# Antibody contacts on a Flavobacteriaceae fibronectin type-III domain

A phenylalanine stands out at this site, a large apolar ring on a face made mostly of polar and charged side chains. The target is a fibronectin type-III domain-containing protein from Flavobacteriaceae, possibly a single domain of it, and the binder is an antibody Fv. All structures and effects on binding described here are computed by a model rather than measured.

Target sequence: MKRWILCLSLLCFSCDDITEVEDISEETLVVLAPVNDAVVITNNLTFTWEGVEAAETYHLQIATPNFASAVQIVKDTTLNTTSFATTLNNNSYQWRVRAEKSGYHTTYTTQNFRVEE

Starting Fv: VH: DVQLQESGPSLVKPSQTLSLTCSVTGDSVARNYWSWIRKFPGNRLEYMGYVNDEGQTFYNPSLKSRISITRDTSKNQYYLDLNSVTTEDTATYYCANLNLGYWGQGTLVTVSA VL: DIVLTQSPATLSVTPGNSVSLSCRASQSIDGNLHWYQQKSHESPRLLIKYASILNSGIPSRFRGRGRGTRFRLSINSVETEDFGMYFCQQSYDGPLTFGGGTKLEIK

Predicted complex (target, then binder):
Amino acid sequence: MKRWILCLSLLCFSCDDITEVEDISEETLVVLAPVNDAVVITNNLTFTWEGVEAAETYHLQIATPNFASAVQIVKDTTLNTTSFATTLNNNSYQWRVRAEKSGYHTTYTTQNFRVEE
Amino acid sequence: DVQLQESGPSLVKPSQTLSLTCSVTGDSVARNYWSWIRKFPGNRLEYMGYVNDEGQTFYNPSLKSRISITRDTSKNQYYLDLNSVTTEDTATYYCANLNLGYWGQGTLVTVSA
Amino acid sequence: DIVLTQSPATLSVTPGNSVSLSCRASQSIDGNLHWYQQKSHESPRLLIKYASILNSGIPSRFRGRGRGTRFRLSINSVETEDFGMYFCQQSYDGPLTFGGGTKLEIK
């Protein structure tokens, strides 16, 4: 069994240099909710995002009002799942999440949101 | 193979700053998360904080503004400074990369007049 | 802060028997619980990640399970090298916290 490539695609040694898509998943993580500029009307929130195929963990942070001028990092968690649930007070926030594997990581995907219960 | 080694004084007087160095071999402190943890007499472990690949720090609120964690990527070292120590800061201090499960051997620091 | 309560505080066992150690969280931490072993005069050693994933190089006689607030570490057929302290640790929310430990000692 000597190919694998692929995947196809592949230049097996080189070829799949093509199938070694450099874990495109490392470039962009797609968030699902809350979306940017969401106004959430409950204090119980669930943060969700699409999994990155090669990822081992995800690092998620929540700041108020945002990371650039953070008064507080409200949540700082590392997860091996694609969702995180917590309770937040009414305020303006920014949340961000990135995929991680063995010292490699995507860039953070960052969203603004506000809680108005 | 990753190794972490703590170094610094074993005795510090109250009100002084406790300063420790973690020397890392086999990996770069410019990547991943590099933590300090301490174990008090009686085997209670306390997470103190980290510095990560972005140079971002996170500190246990219980240590408030007394703690500082910094790094020097050219020496492949990271550091703990704990200000205004009291006898309650007597503990064995560990440097660690918790994501990869690597810990230093630990260094006992006694705070005593 | 999330409090982790380990029980029992001490567990005496004859080598060859199996044991189960308990860790309870003060709130749900989903599966974000890790287990460490610390023998006398050694640093902690990571055994189990995320409740049930065996760390590289750890013998298969160690098994973790649980989700939410209740977690267990099982050791099948305890060996003499297994005696020492066992700590659970959560990474669900900062600051990270550790349990008070269970001492596993020879009976």

Numbering is sequential along each chain, with no antibody scheme applied. Each candidate is compared with the parent, the best design up to that point.

## The light chain along target Lys75 to Thr86

The first candidate is light-chain Ser91Asp, in CDR-L3, where the serine backbone hydrogen-bonds to target Thr77. The calculation favors it, and it becomes the parent. Asp91 keeps that bond, while light-chain Tyr50 gains one to the target Thr78 backbone and light-chain Asp93 gains one to target Thr86. The benefit may therefore be indirect, through the settling of nearby residues.

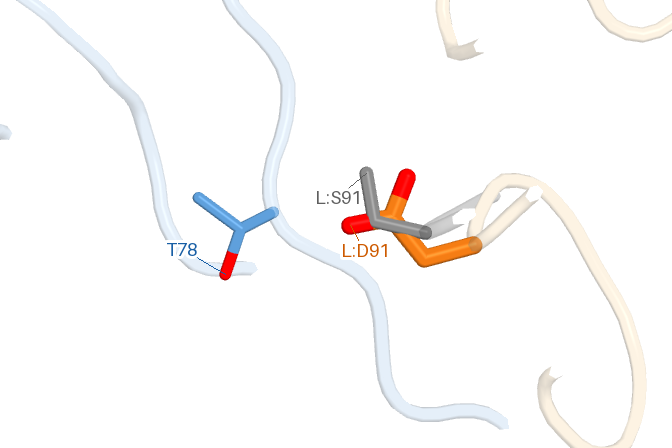
Light-chain Ser91Asp near target Thr78, with the old side chain gray, the new one orange and the target blue. Dashes in these pictures mark polar contacts in a single prediction; the text counts only contacts that most of the models share.

Light-chain Asp93Tyr replaces a residue that packs and forms a salt bridge with target Lys75 and hydrogen-bonds to target Thr86. The calculation is indifferent, so the parent stays. The tyrosine lies against target Lys75 and Phe84, and this packing plausibly offsets the lost polar contacts.

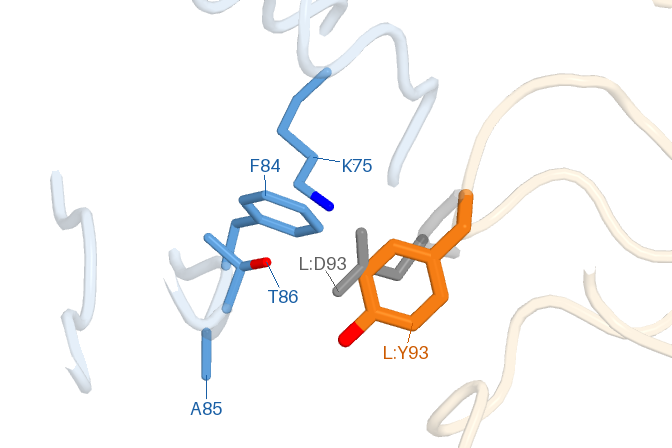
Light-chain Asp93Tyr with target Lys75, Phe84, Ala85 and Thr86.

Next comes light-chain Ile53Val/Tyr92Asn. Ile53, in CDR-L2, only grazes target Asn80. Tyr92, in CDR-L3, packs on target Leu79 and Phe84, hydrogen-bonds to the target Ala85 backbone, and bonds to target Thr77 through its own backbone. The pair is disfavored. Val53 has no lasting contact, and Asn92 keeps only the Thr77 bond. Losing the ring is the likelier cause, although the mutations are not separated.

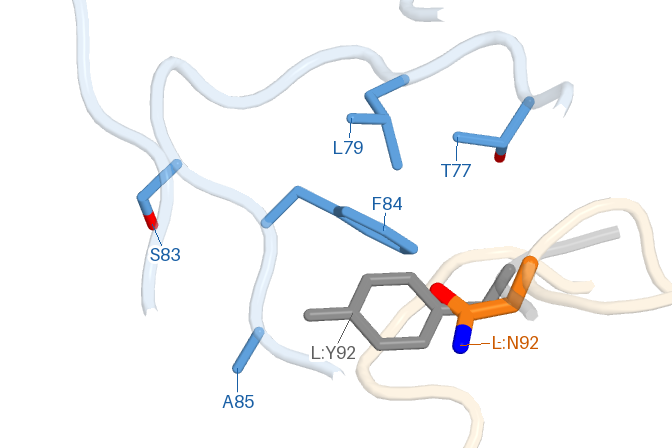
Light-chain Tyr92Asn with target Thr77, Leu79, Phe84 and Ala85.

Light-chain Asp30Thr/Tyr92Trp changes the same tyrosine along with a CDR-L1 residue that brushes target Thr81. This candidate is strongly disfavored. Thr30 makes no steady contact, and Trp92 still covers target Leu79 and Phe84 but lacks the Ala85 bond. Heavy-chain Tyr33 also loses its bonds to target Arg98 and Glu100. The larger ring may shift the whole Fv, though Thr30 could contribute.

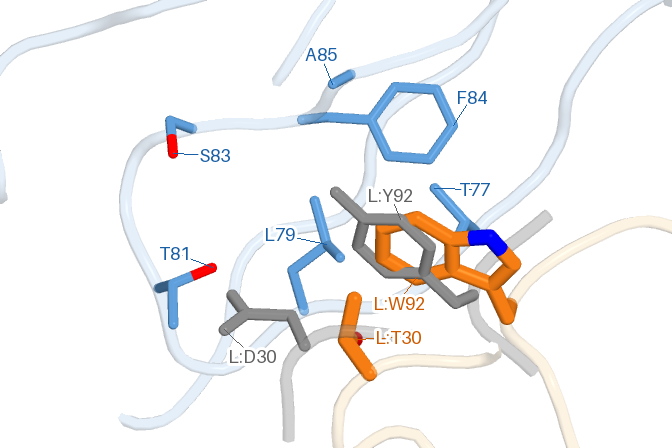
Light-chain Asp30Thr/Tyr92Trp with target Leu79, Thr81, Phe84 and Ala85.

Light-chain Tyr92Ala, on its own, reduces the side chain touching target Leu79, Phe84 and Ala85 to a methyl group. The calculation strongly disfavors it. The model can no longer place the Fv with confidence, which suggests that the tyrosine anchors the complex.

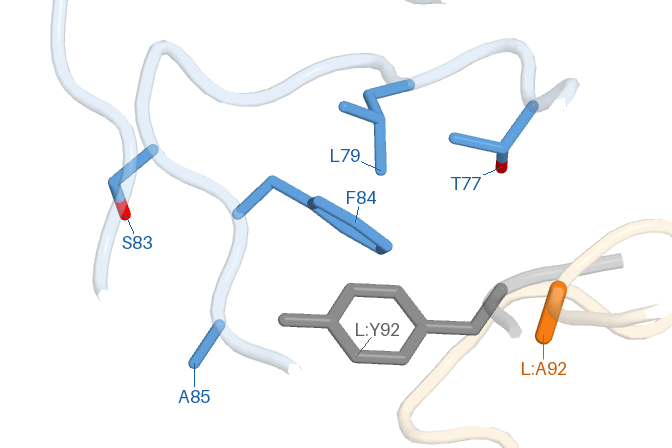
Light-chain Tyr92Ala with target Thr77, Leu79, Phe84 and Ala85.

## The heavy chain near target His59 and Glu100

Heavy-chain Tyr33Arg alters a CDR-H1 residue that rests on target His59 and hydrogen-bonds to target His59, Arg98 and Glu100. It is favored and carried forward. Arg33 keeps the His59 contacts, adds a hydrogen bond to target Thr78 and forms a salt bridge with Glu100, while light-chain Tyr50 gains packing on Thr78. The arginine's reach and charge pairing apparently outweigh repulsion from nearby target Arg98.

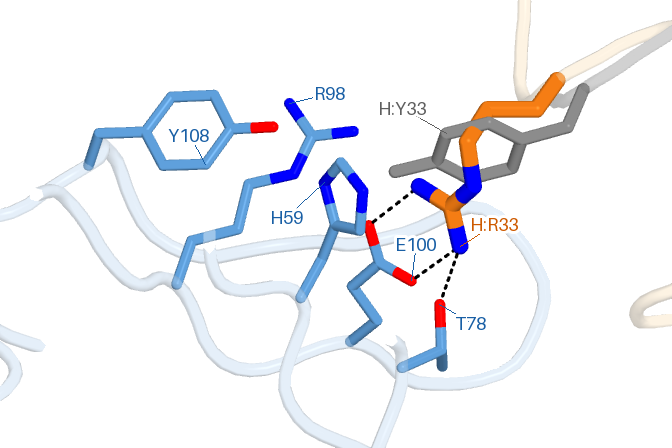
Heavy-chain Tyr33Arg with target His59, Thr78, Arg98 and Glu100.

Heavy-chain Leu100Arg falls in CDR-H3, where the leucine has no stable contact with the target. The calculation shows no real preference, and the parent is kept. The arginine finds no partner either, which probably explains the lack of effect.

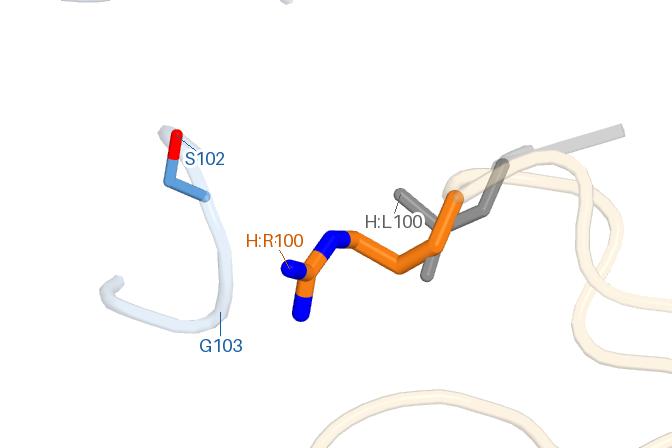
Heavy-chain Leu100Arg near target Ser102 and Gly103.

## CDR-L1 and the second loop of each chain

Light-chain Ile29Asp changes a CDR-L1 residue that also stays clear of the target. It is neither favored nor disfavored, and is not kept. Asp29 makes no steady contact, and a distant new bond from heavy-chain Lys64 to the target Val71 backbone brings no evident benefit.

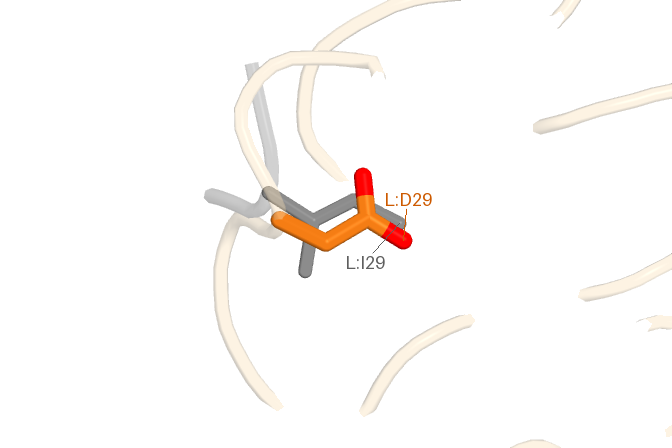
Light-chain Ile29Asp, with no target residue close enough to draw.

Another candidate joins heavy-chain Asp53Glu/light-chain Tyr50Asn. Asp53, in CDR-H2, forms a salt bridge with target Arg98. Tyr50, in CDR-L2, spreads over target Thr57, Thr78, Leu79 and Asn80 and bonds to the Thr78 backbone. The combination is heavily disfavored. Glu53 keeps the salt bridge and touches target His105, but Asn50 reaches only Asn80, and heavy-chain Arg33 loses its Thr78 bond. The missing aromatic surface is the probable cause, though neither mutation is tested alone.

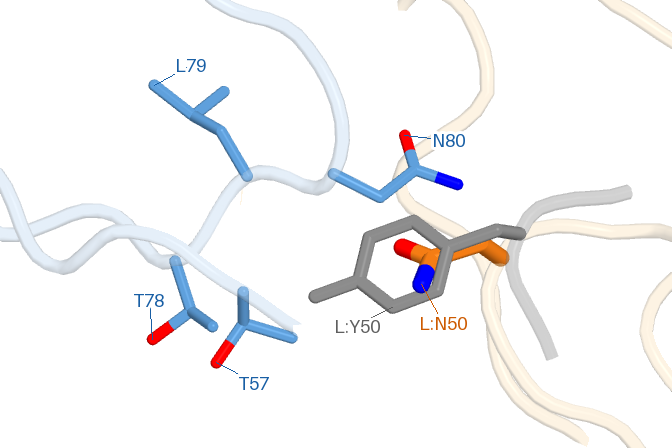
Light-chain Tyr50Asn with target Thr57, Thr78, Leu79 and Asn80.

## CDR-L3 and its neighbors around target Phe84

Light-chain Tyr92Asp puts a carboxylate in place of the ring that meets target Leu79, Phe84 and Ala85. The calculation disfavors the change. Asp92 makes only glancing contact with target Thr77 and Phe84, and a short, charged side chain is presumably a poor cover for this apolar patch.

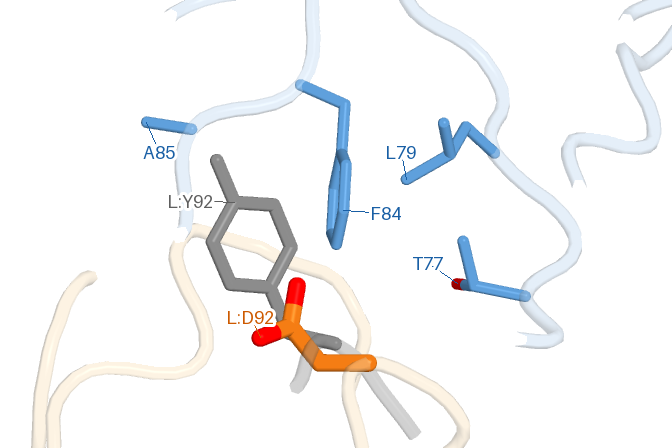
Light-chain Tyr92Asp with target Thr77, Leu79, Phe84 and Ala85.

Light-chain Asp93Tyr returns, now in the parent carrying heavy-chain Arg33, and again replaces the partner of target Lys75 and Thr86. This time it is disfavored. The tyrosine touches target Phe84 but no longer Lys75, so it may recover too little packing to make up for the salt bridge.

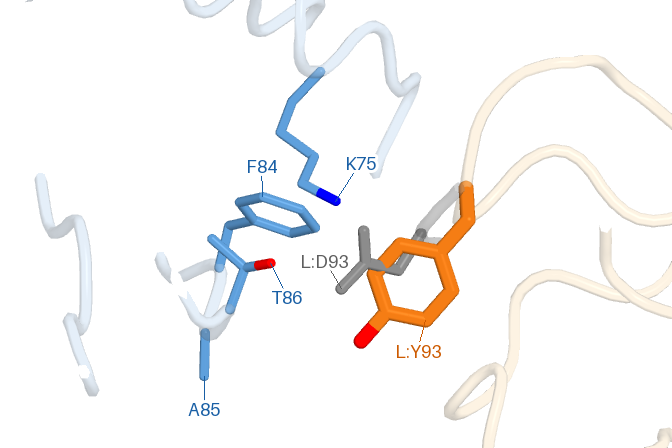
Light-chain Asp93Tyr with target Lys75, Phe84, Ala85 and Thr86.

Light-chain Tyr92Phe removes only the hydroxyl from the residue contacting target Thr77, Leu79, Phe84 and Ala85. The result is disfavored by the calculation. Phe92 retains just the Phe84 packing, and light-chain Asp93 loses its bond to target Thr86. The hydroxyl probably ties the ring to the Ala85 backbone and so positions the loop.

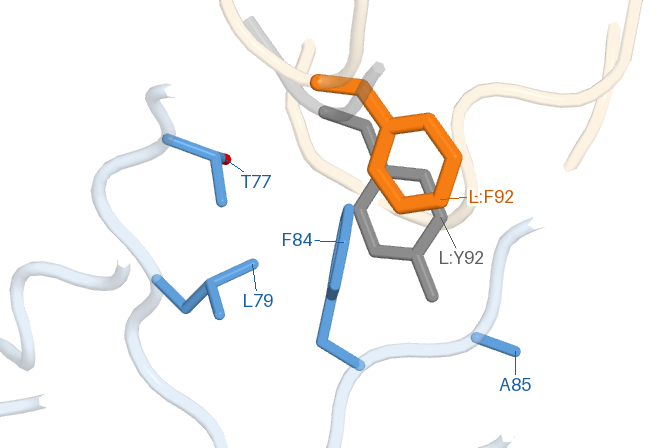
Light-chain Tyr92Phe with target Thr77, Leu79, Phe84 and Ala85.

Light-chain Asn32Trp/Asp93Ile replaces a CDR-L1 asparagine bonded to the target Thr78 backbone, together with the aspartate that meets target Lys75 and Thr86. The calculation strongly disfavors this candidate, and no reliable docking arrangement emerges. Crowding by the tryptophan, loss of the polar contacts, or both could be responsible.

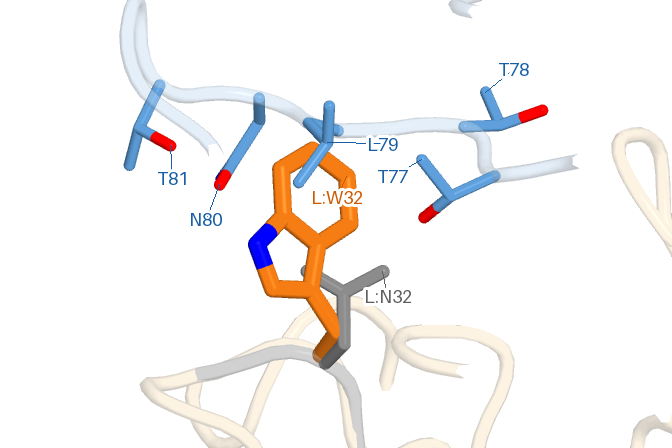
Light-chain Asn32Trp, laid onto the parent's pose, with target Thr77, Thr78, Leu79, Asn80 and Thr81.

Light-chain Asp91Lys reverses the charge of a residue whose backbone bonds to target Thr77. The calculation rates it level with the parent, which stays. Lys91 keeps that bond, although light-chain Tyr50 loses its contacts with target Thr78. The earlier gain from Asp91 thus seems to require neither negative charge nor the Tyr50 bond, and the contacts leave it unexplained.

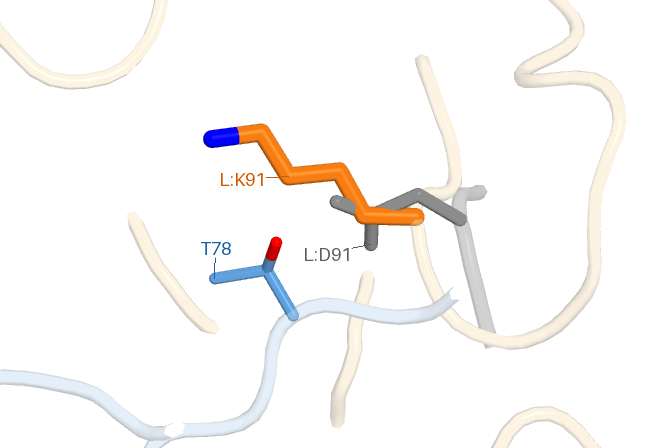
Light-chain Asp91Lys near target Thr78.

## Across the site, from target His59 to Ala85

Heavy-chain Arg33Tyr/light-chain Tyr92Asn changes both chains. Arg33 engages target His59, Thr78 and Glu100, while Tyr92 meets target Thr77, Leu79, Phe84 and Ala85. The pair is sharply disfavored. Tyr33 regains its original hydrogen bonds but cannot form the salt bridge, and Asn92 again holds only Thr77. Earlier candidates suggest that both losses contribute.

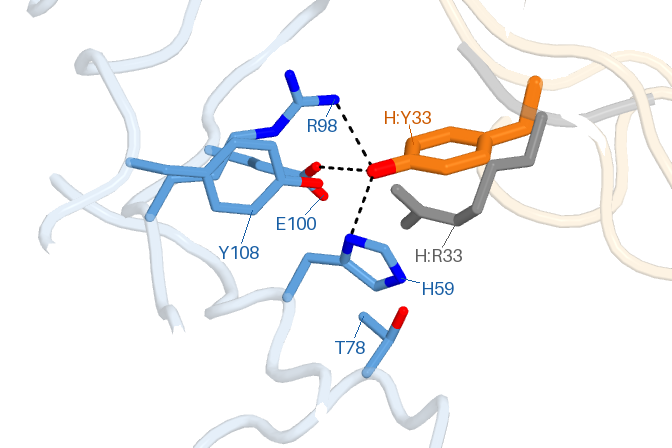
Heavy-chain Arg33Tyr with target His59, Thr78, Arg98 and Glu100.

Light-chain Gly94Ile/Leu96Tyr alters two CDR-L3 residues that have no steady target contact in the parent. The calculation favors the pair, and both mutations are kept. Ile94 packs along target Val74, Lys75 and Asp76, and Tyr96 hydrogen-bonds to the side chain and backbone of Asp76. These gains seem to outweigh the loss of heavy-chain Phe58 packing on target Ile73 and Asp76, and of the light-chain Asp93 bond to target Thr86. The share owed to each mutation is unknown.

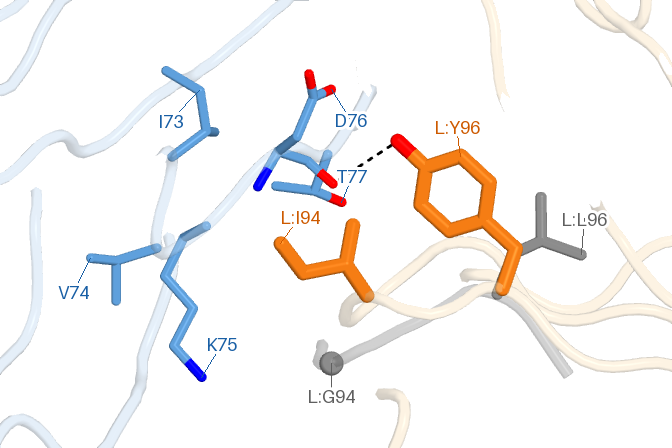
Light-chain Gly94Ile/Leu96Tyr with target Ile73, Val74, Lys75, Asp76 and Thr77.

## The resulting interface

The best design carries heavy-chain Tyr33Arg and light-chain Ser91Asp/Gly94Ile/Leu96Tyr. The calculation strongly favors it over the starting Fv and models its interface with confidence.

Final Fv: VH: DVQLQESGPSLVKPSQTLSLTCSVTGDSVARNRWSWIRKFPGNRLEYMGYVNDEGQTFYNPSLKSRISITRDTSKNQYYLDLNSVTTEDTATYYCANLNLGYWGQGTLVTVSA VL: DIVLTQSPATLSVTPGNSVSLSCRASQSIDGNLHWYQQKSHESPRLLIKYASILNSGIPSRFRGRGRGTRFRLSINSVETEDFGMYFCQQDYDIPYTFGGGTKLEIK

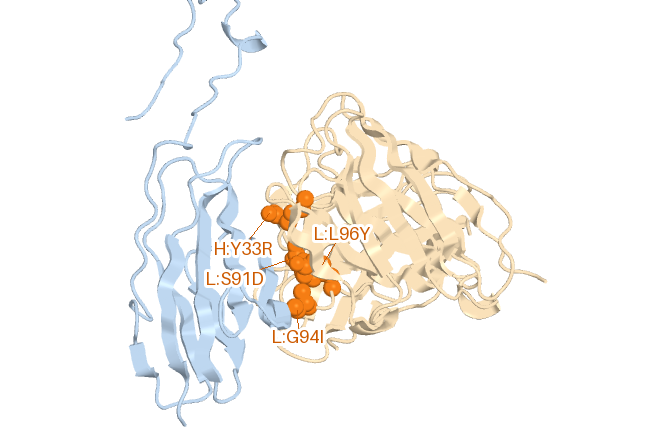
The final complex, with the target pale blue, the binder pale orange and the side chains that differ from the start as orange spheres.

## What the target asks of a binder

The predictions most consistently favor tyrosine at light-chain 92, with a ring for target Leu79 and Phe84 and, apparently, a hydroxyl for the Ala85 backbone. Every candidate replacing it is disfavored. They also support keeping light-chain Tyr50 and Asn32 beside target Thr78, although that evidence comes from paired mutations.

Along target Val74 to Asp76, the predictions favor a branched apolar residue at light-chain 94 together with a hydrogen-bonding aromatic at 96, and an aspartate at 93 for target Lys75. At light-chain 91, aspartate is preferred to serine, but lysine does about as well.

On the heavy chain, they favor arginine at 33 facing target Glu100. The modelled interface also retains heavy-chain Asp53 and Glu54 against target Arg98 and Arg96, and heavy-chain Tyr50 against target Asp76.

The changes to avoid, by these predictions, are shrinking either light-chain tyrosine at 50 or 92 and putting bulky hydrophobic residues in place of the polar contacts at light-chain 32 and 93. Adding charge where it finds no target partner, at heavy-chain 100 or light-chain 29, brings no predicted gain.